Client: The target is a GST N-terminal domain-containing protein. Its sequence is: MSDTTSRPIVYFKNNCPFCLKVKLFLLEAGMMDDVEIREFEPGSKQEKEIRAELDTRLEKVSFPSAQLEPGRYIAESDDIIAFLAARSGREPASMPVLNNYVEGALKPMLKLWKENLELKAAAA

The binder is a nanobody, numbered sequentially along its chain, starting from: QVQLVETGGGLVQPGGSLRLSCTASGFDLEDYSVTWYRQAPGKQRELVAVILRSGGFVNYTDSVRGRFTISRDNTKNMVYLQMNSLKPEDTAVYYCNVNFGPSWGQGTQVTVSS

Computed backbone of the complex, before any changes:
Amino acid sequence: MSDTTSRPIVYFKNNCPFCLKVKLFLLEAGMMDDVEIREFEPGSKQEKEIRAELDTRLEKVSFPSAQLEPGRYIAESDDIIAFLAARSGREPASMPVLNNYVEGALKPMLKLWKENLELKAAAA
Amino acid sequence: QVQLVETGGGLVQPGGSLRLSCTASGFDLEDYSVTWYRQAPGKQRELVAVILRSGGFVNYTDSVRGRFTISRDNTKNMVYLQMNSLKPEDTAVYYCNVNFGPSWGQGTQVTVSS
């Protein structure tokens, strides 16, 4: 499927686990060329510019975010994946690399992080 | 217990209509994007339609665009798939789910046959 009237824009913060989830989906679905990627290093000039754009369009700026078509912005990695998955027709959870990351790394990491916070609160 | 239940399938003639329902128990669908999938015998499960949690954003696979409509009623914790102008190629078991959600339900059979 070649060029359409506009490509969605996806905004990534480097070193963000939820941004990696969307990037893995794009790679595994073969959709890297179907979107425009705007990625920034935390603390960079590009971060400031991207946040300024998104602050006018989203109630709360977070990453990843996407502009699905001109003027229509969303956030949340699962929503971005769900919307884009319609082009591939594939179930995101059936993608083995993406699923392995989500179930084998991301979810366990979030669980351990939550437990760490609870342990620190109890120790205080 | 967390689960999704699909209903509304049946046998219809080509050109007919059906409305499928997706009901969740144990969690609120309004907090999730919900996707309808289908699986024909011998084929991989494929995405049919998605409705984002913000409600105004929907998307469809090309083969159903213009014929199927996904919608939600958060007050009933339900998502629907209105299927019009049905074709034999739409014959499949239909499932709903959320990204990386609970185990798949039983699904609901749609058969389009003359």

What is the site like?

Consultant: It is mostly helical, with a strand and loops alongside. Target D78, D79 and E91 supply negative charge, while L68, I74, F83 and several alanines offer nonpolar surface. All the structures are computed, so every effect on binding is a prediction, not a measurement.

Client: What does F100Y in CDR3 do?

Consultant: It ranks worse than the starting design. Binder F100 rests against target P92 and A93, whereas the tyrosine variant has no reliable pose. The added hydroxyl may be poorly accommodated on that nonpolar patch.

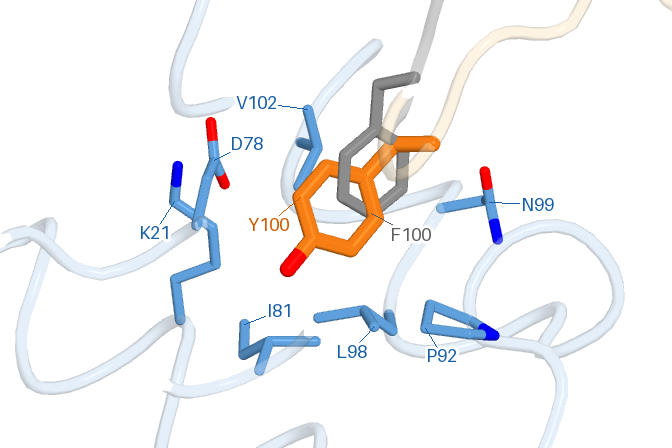
F100Y near target P92, L98 and V102, with the old side chain in gray, the new one in orange and target residues in blue. The close-ups each come from a single predicted structure, whose polar contacts are dashed; a bond that most other predictions lack is treated as absent in the text.

Client: And V50L with F57D, both in CDR2?

Consultant: The pair is predicted to destabilize the complex greatly. Binder V50 touches target A82, and F57 lies against L68 and R72; where their replacements sit is uncertain. Leucine might crowd the alanine, and aspartate gives up a broad nonpolar face, but their effects cannot be separated.

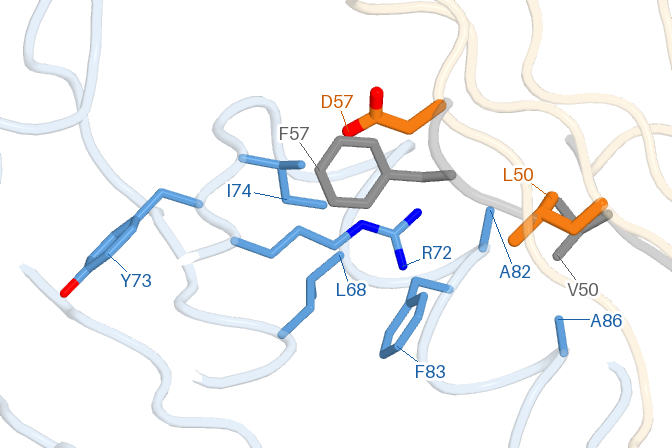
V50L and F57D with target L68, R72 and A82.

Client: How does L52F in CDR2 fare?

Consultant: It ranks far worse. Binder L52 fits among target I74, D79 and F83. The variant cannot be placed with confidence, but a larger, rigid ring plausibly does not fit that space.

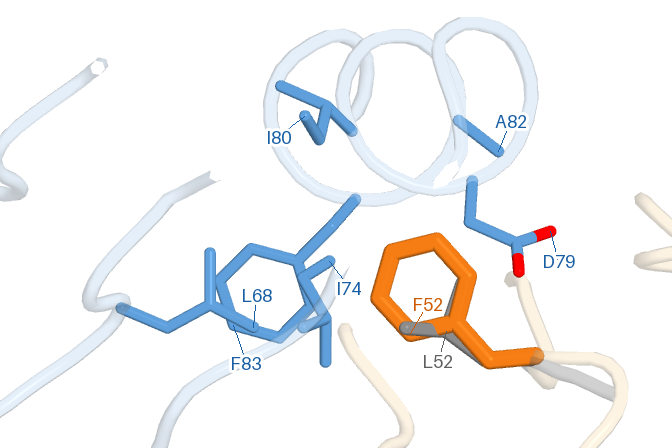
L52F overlaid on the earlier design's pose, beside target I74, D79 and F83.

Client: What about N59E in CDR2 together with N99R in CDR3?

Consultant: This candidate ranks worse. Binder N59 hydrogen-bonds to the backbone of target F83 and touches F83 and A86, while binder N99 lies against target D78. Both neutral amides become longer, charged groups. Arginine might seem a natural partner for D78, but no dependable pose supports that, and either substitution could be responsible.

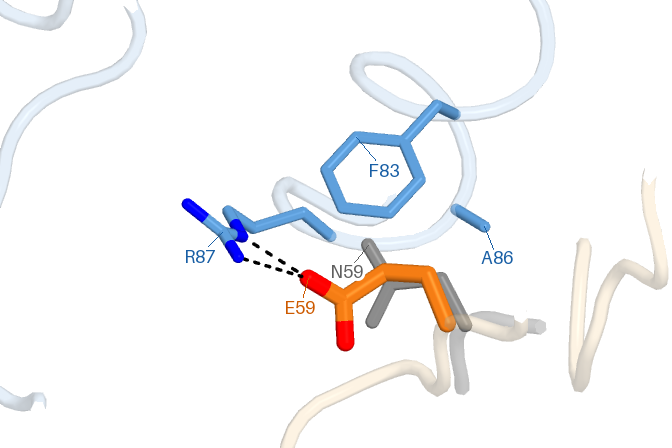
N59E beside target F83, A86 and R87.

Client: What happens with L52D?

Consultant: It is predicted to destabilize the complex severely. The new contacts are unresolved, but aspartate would replace leucine's packing against target I74 and F83 with a negative charge near D79. Together with L52F, this suggests that both shape and nonpolar character matter here.

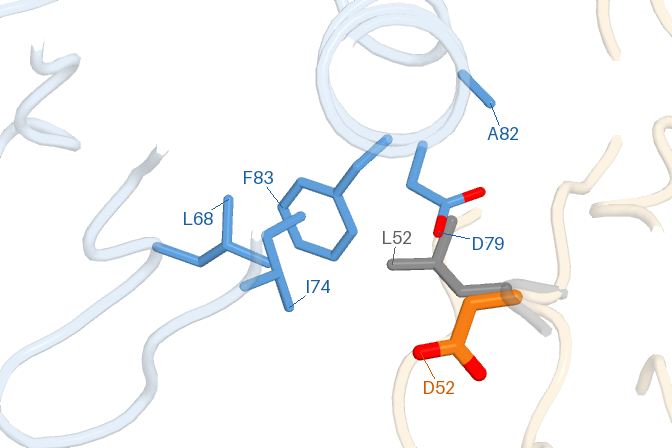
L52D superimposed on the earlier design's pose, with target I74, D79 and F83.

Client: And S33V in CDR1?

Consultant: That ranks far worse. Binder S33 hydrogen-bonds to target D79. No trustworthy pose emerges for valine, but it has no hydroxyl to make that bond and would bring nonpolar bulk up to an acid.

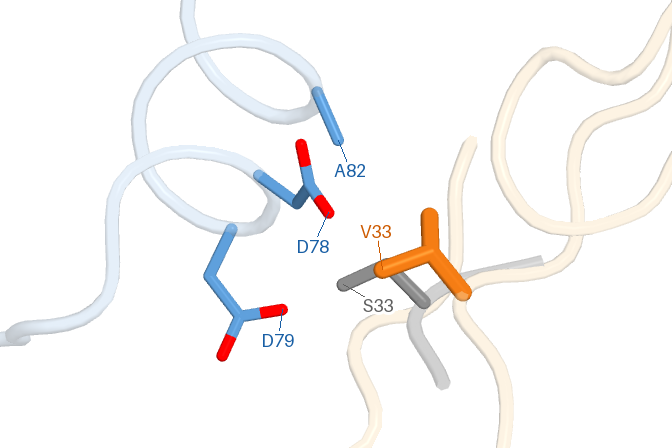
S33V next to target D78, D79 and A82.

Client: How does F100I compare?

Consultant: It ranks far worse, leaving the starting design as the running best. The ring that meets target P92 and A93 gives way to a smaller, branched side chain whose placement is uncertain. Isoleucine may lack the reach and flat surface this patch needs.

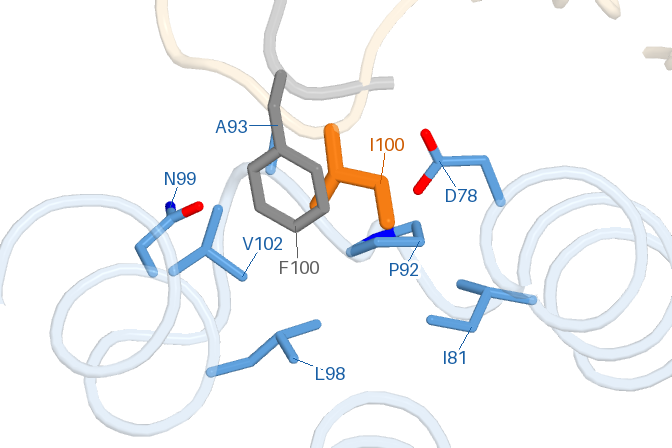
F100I with target I81, P92, A93 and L98.

Client: What about F100W?

Consultant: F100W is predicted to stabilize the complex and is carried forward in the running best. Tryptophan keeps the contacts with target P92 and A93 and adds K21, D78, L98 and V102. It also hydrogen-bonds to the target's N99, a different residue from the binder's N99. Its larger double ring and NH donor probably suit this space in a way tyrosine and isoleucine cannot.

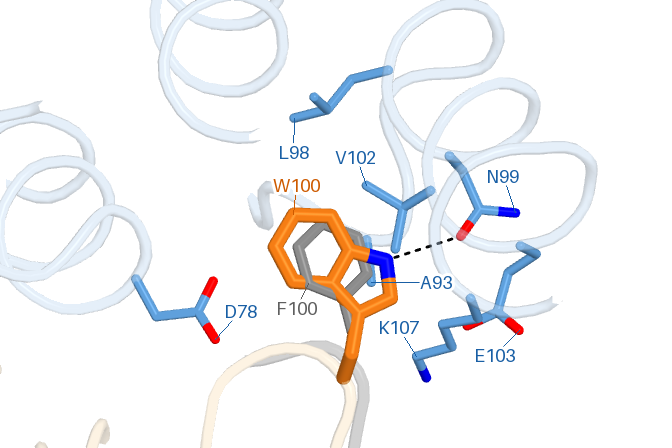
F100W among target A93, L98, N99 and V102.

Client: What do F57I and V58T in CDR2 do on that background?

Consultant: Together they rank better, and both join the running best. In the F100W design, binder F57 touches target L68, E69, R72, I74 and F83; isoleucine retains L68, R72 and F83. Binder position 58 only grazes F83, before and after. Binder L52 also recovers its starting contact with target I74, so a smaller neighbor may give it room. Neither substitution appears alone, so the gain belongs to the pair.

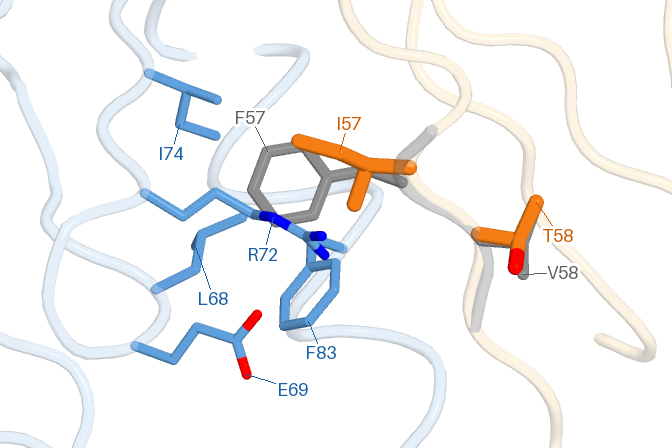
F57I and V58T with target L68, R72, I74 and F83.

Client: What about S54V in CDR2 with N99L in CDR3?

Consultant: That ranks worse than the running best. Binder position 54 has no lasting target contact as either residue. Binder N99 by now hydrogen-bonds to the backbone of target D78, and leucine exchanges that for packing against D78, I81 and P92. Meanwhile, binder W100 loses its contact with target P92 and its bond to target N99. The lost bonds may outweigh the new packing.

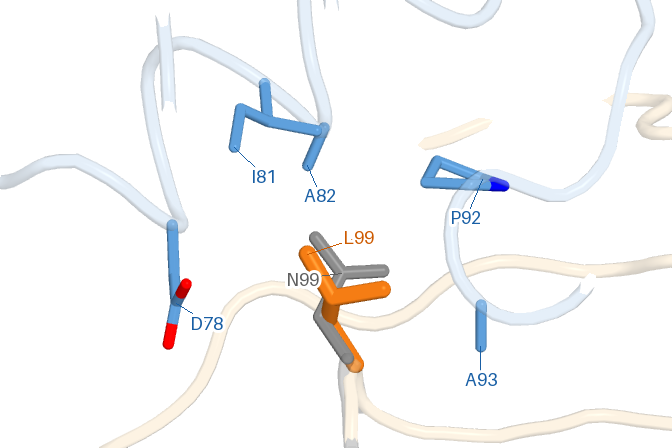
N99L near target D78, I81 and P92.

Client: And V34M in CDR1 with S54V?

Consultant: The combination is predicted to destabilize the complex. Neither position engages the target consistently, before or after. Elsewhere, binder T61 gains a backbone hydrogen bond with target A86, and binder W100 loses its bond to target N99. These contacts do not clearly explain the result.

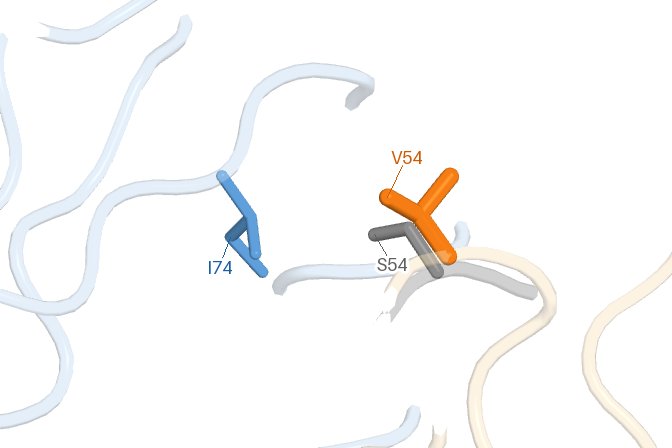
S54V shown with target I74.

Client: What does N99L do alone?

Consultant: It ranks worse. Leucine again gives up the bond to the target D78 backbone to lie against D78, I81 and P92. Binder R53 picks up target E76, but binder W100 loses P92 and its bond to target N99. This isolates a cost, and suggests that the asparagine both anchors CDR3 and leaves room for its tryptophan.

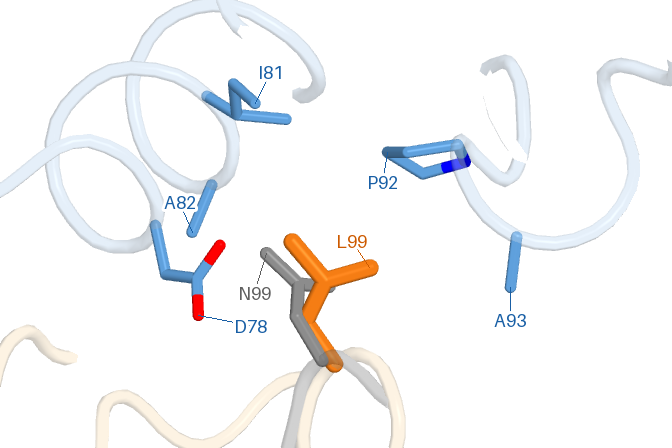
N99L with target D78, I81, A82 and P92.

Client: How does S33I fare alongside N99L?

Consultant: This candidate ranks worse. The binder's hydrogen bonds from these positions to target D79 and D78 disappear. Instead, I33 touches target D78, D79 and A82, and L99 touches D78, A82 and P92. Binder V50 and T61 gain contacts with target A86, and W100 bonds to D78, but binder L52 loses I74 and F83, and I57 loses L68. The interface appears to shift at the expense of that CDR2 packing.

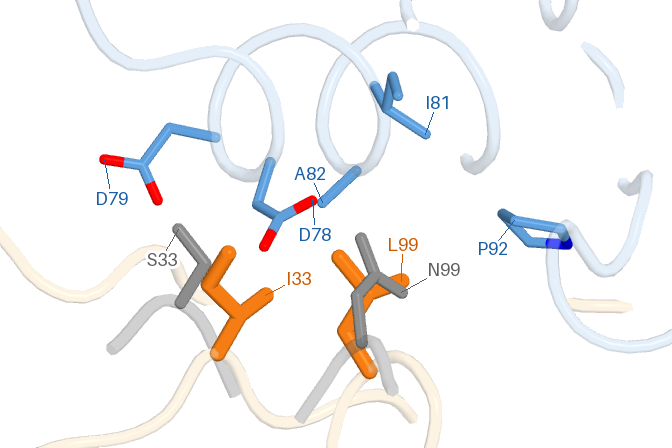
S33I and N99L beside target D78, D79, A82 and P92.

Client: And S33I by itself?

Consultant: It is predicted to destabilize the complex greatly. Isoleucine presses against target D78, D79 and A82 without serine's bond to D79. Binder W100 gains target I81, but binder L52 loses I74 and F83, and binder N99 loses its bond to the D78 backbone. As with valine, a branched nonpolar group seems ill-suited beside these acids. The penalty is milder with N99L present, so the effects do not simply add.

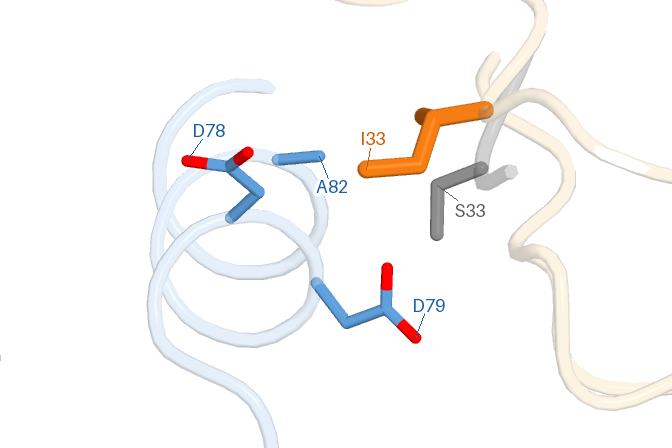
S33I against target D78, D79 and A82.

Client: What about S33I with S54V?

Consultant: The pair ranks far worse than the running best. Binder I33 makes the same exchange of hydrogen bond for packing, and V54 just brushes target D79, where serine has no steady contact. Binder W100 gains target I81 and A82 but loses A93, L52 loses I74, and binder N99 loses its D78 bond. The resemblance to S33I alone points to that substitution as the likely cause.

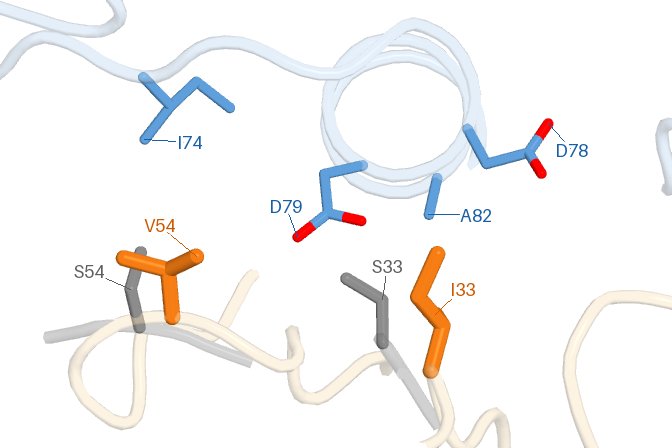
S33I and S54V with target I74, D78, D79 and A82.

Client: How does G56N in CDR2 do with N99L?

Consultant: It ranks worse. Neither glycine nor asparagine at binder position 56 keeps contact with the target. L99 again trades the backbone bond for packing on target D78, I81 and P92. Binder W100 gains a bond to D78 but loses P92 and its bond to target N99. This resembles N99L alone, with no evident rescue by G56N.

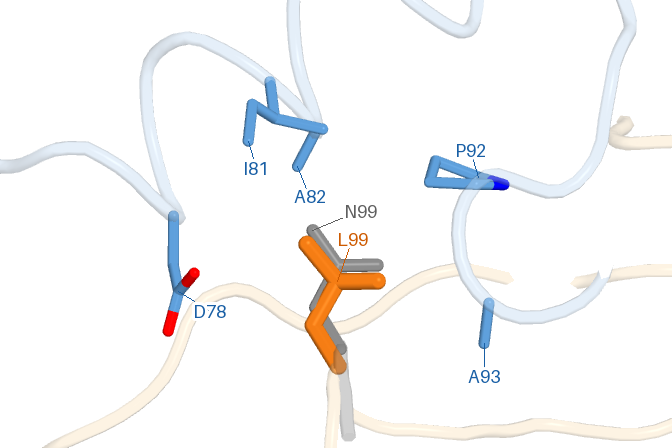
N99L alongside target D78, I81, P92 and A93.

Client: Which design comes out best overall?

Consultant: The one carrying F57I, V58T and F100W ranks far better than the start, and its interface is predicted with confidence. Its sequence is: QVQLVETGGGLVQPGGSLRLSCTASGFDLEDYSVTWYRQAPGKQRELVAVILRSGGITNYTDSVRGRFTISRDNTKNMVYLQMNSLKPEDTAVYYCNVNWGPSWGQGTQVTVSS

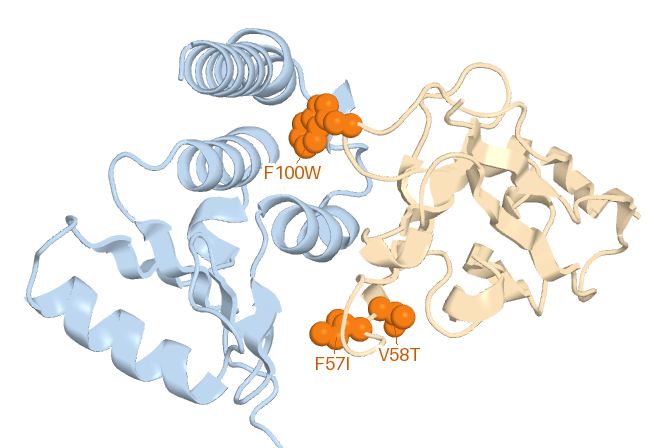
The whole final complex, with the target in pale blue, the binder in pale orange and the side chains of F57I, V58T and F100W as orange spheres.

Client: So what does this target want from a binder?

Consultant: The predictions favor tryptophan at binder position 100, reaching across target P92, A93, L98 and V102 and bonding to target N99. They favor aliphatic side chains around target L68, I74 and F83, namely binder L52 and I57, the latter supported only together with T58. At target D78 and D79, they prefer the small hydrogen-bonding side chains of binder N99 and S33.

Other modelled contacts persist from the start, though no single substitution tests them. Binder R53 and R45 form salt bridges with target D79 and E91, respectively, and framework Y37 and W104 also meet E91. Binder L47, V50 and N59 cover the target stretch from A82 to G89, with L47 and N59 bonding to its backbone.

The predictions disfavor branched nonpolar residues at binder positions 33 and 99, phenylalanine or aspartate at 52, and tyrosine or isoleucine at 100. They favor extra packing where it leaves the hydrogen bonds to the target's acidic patch intact.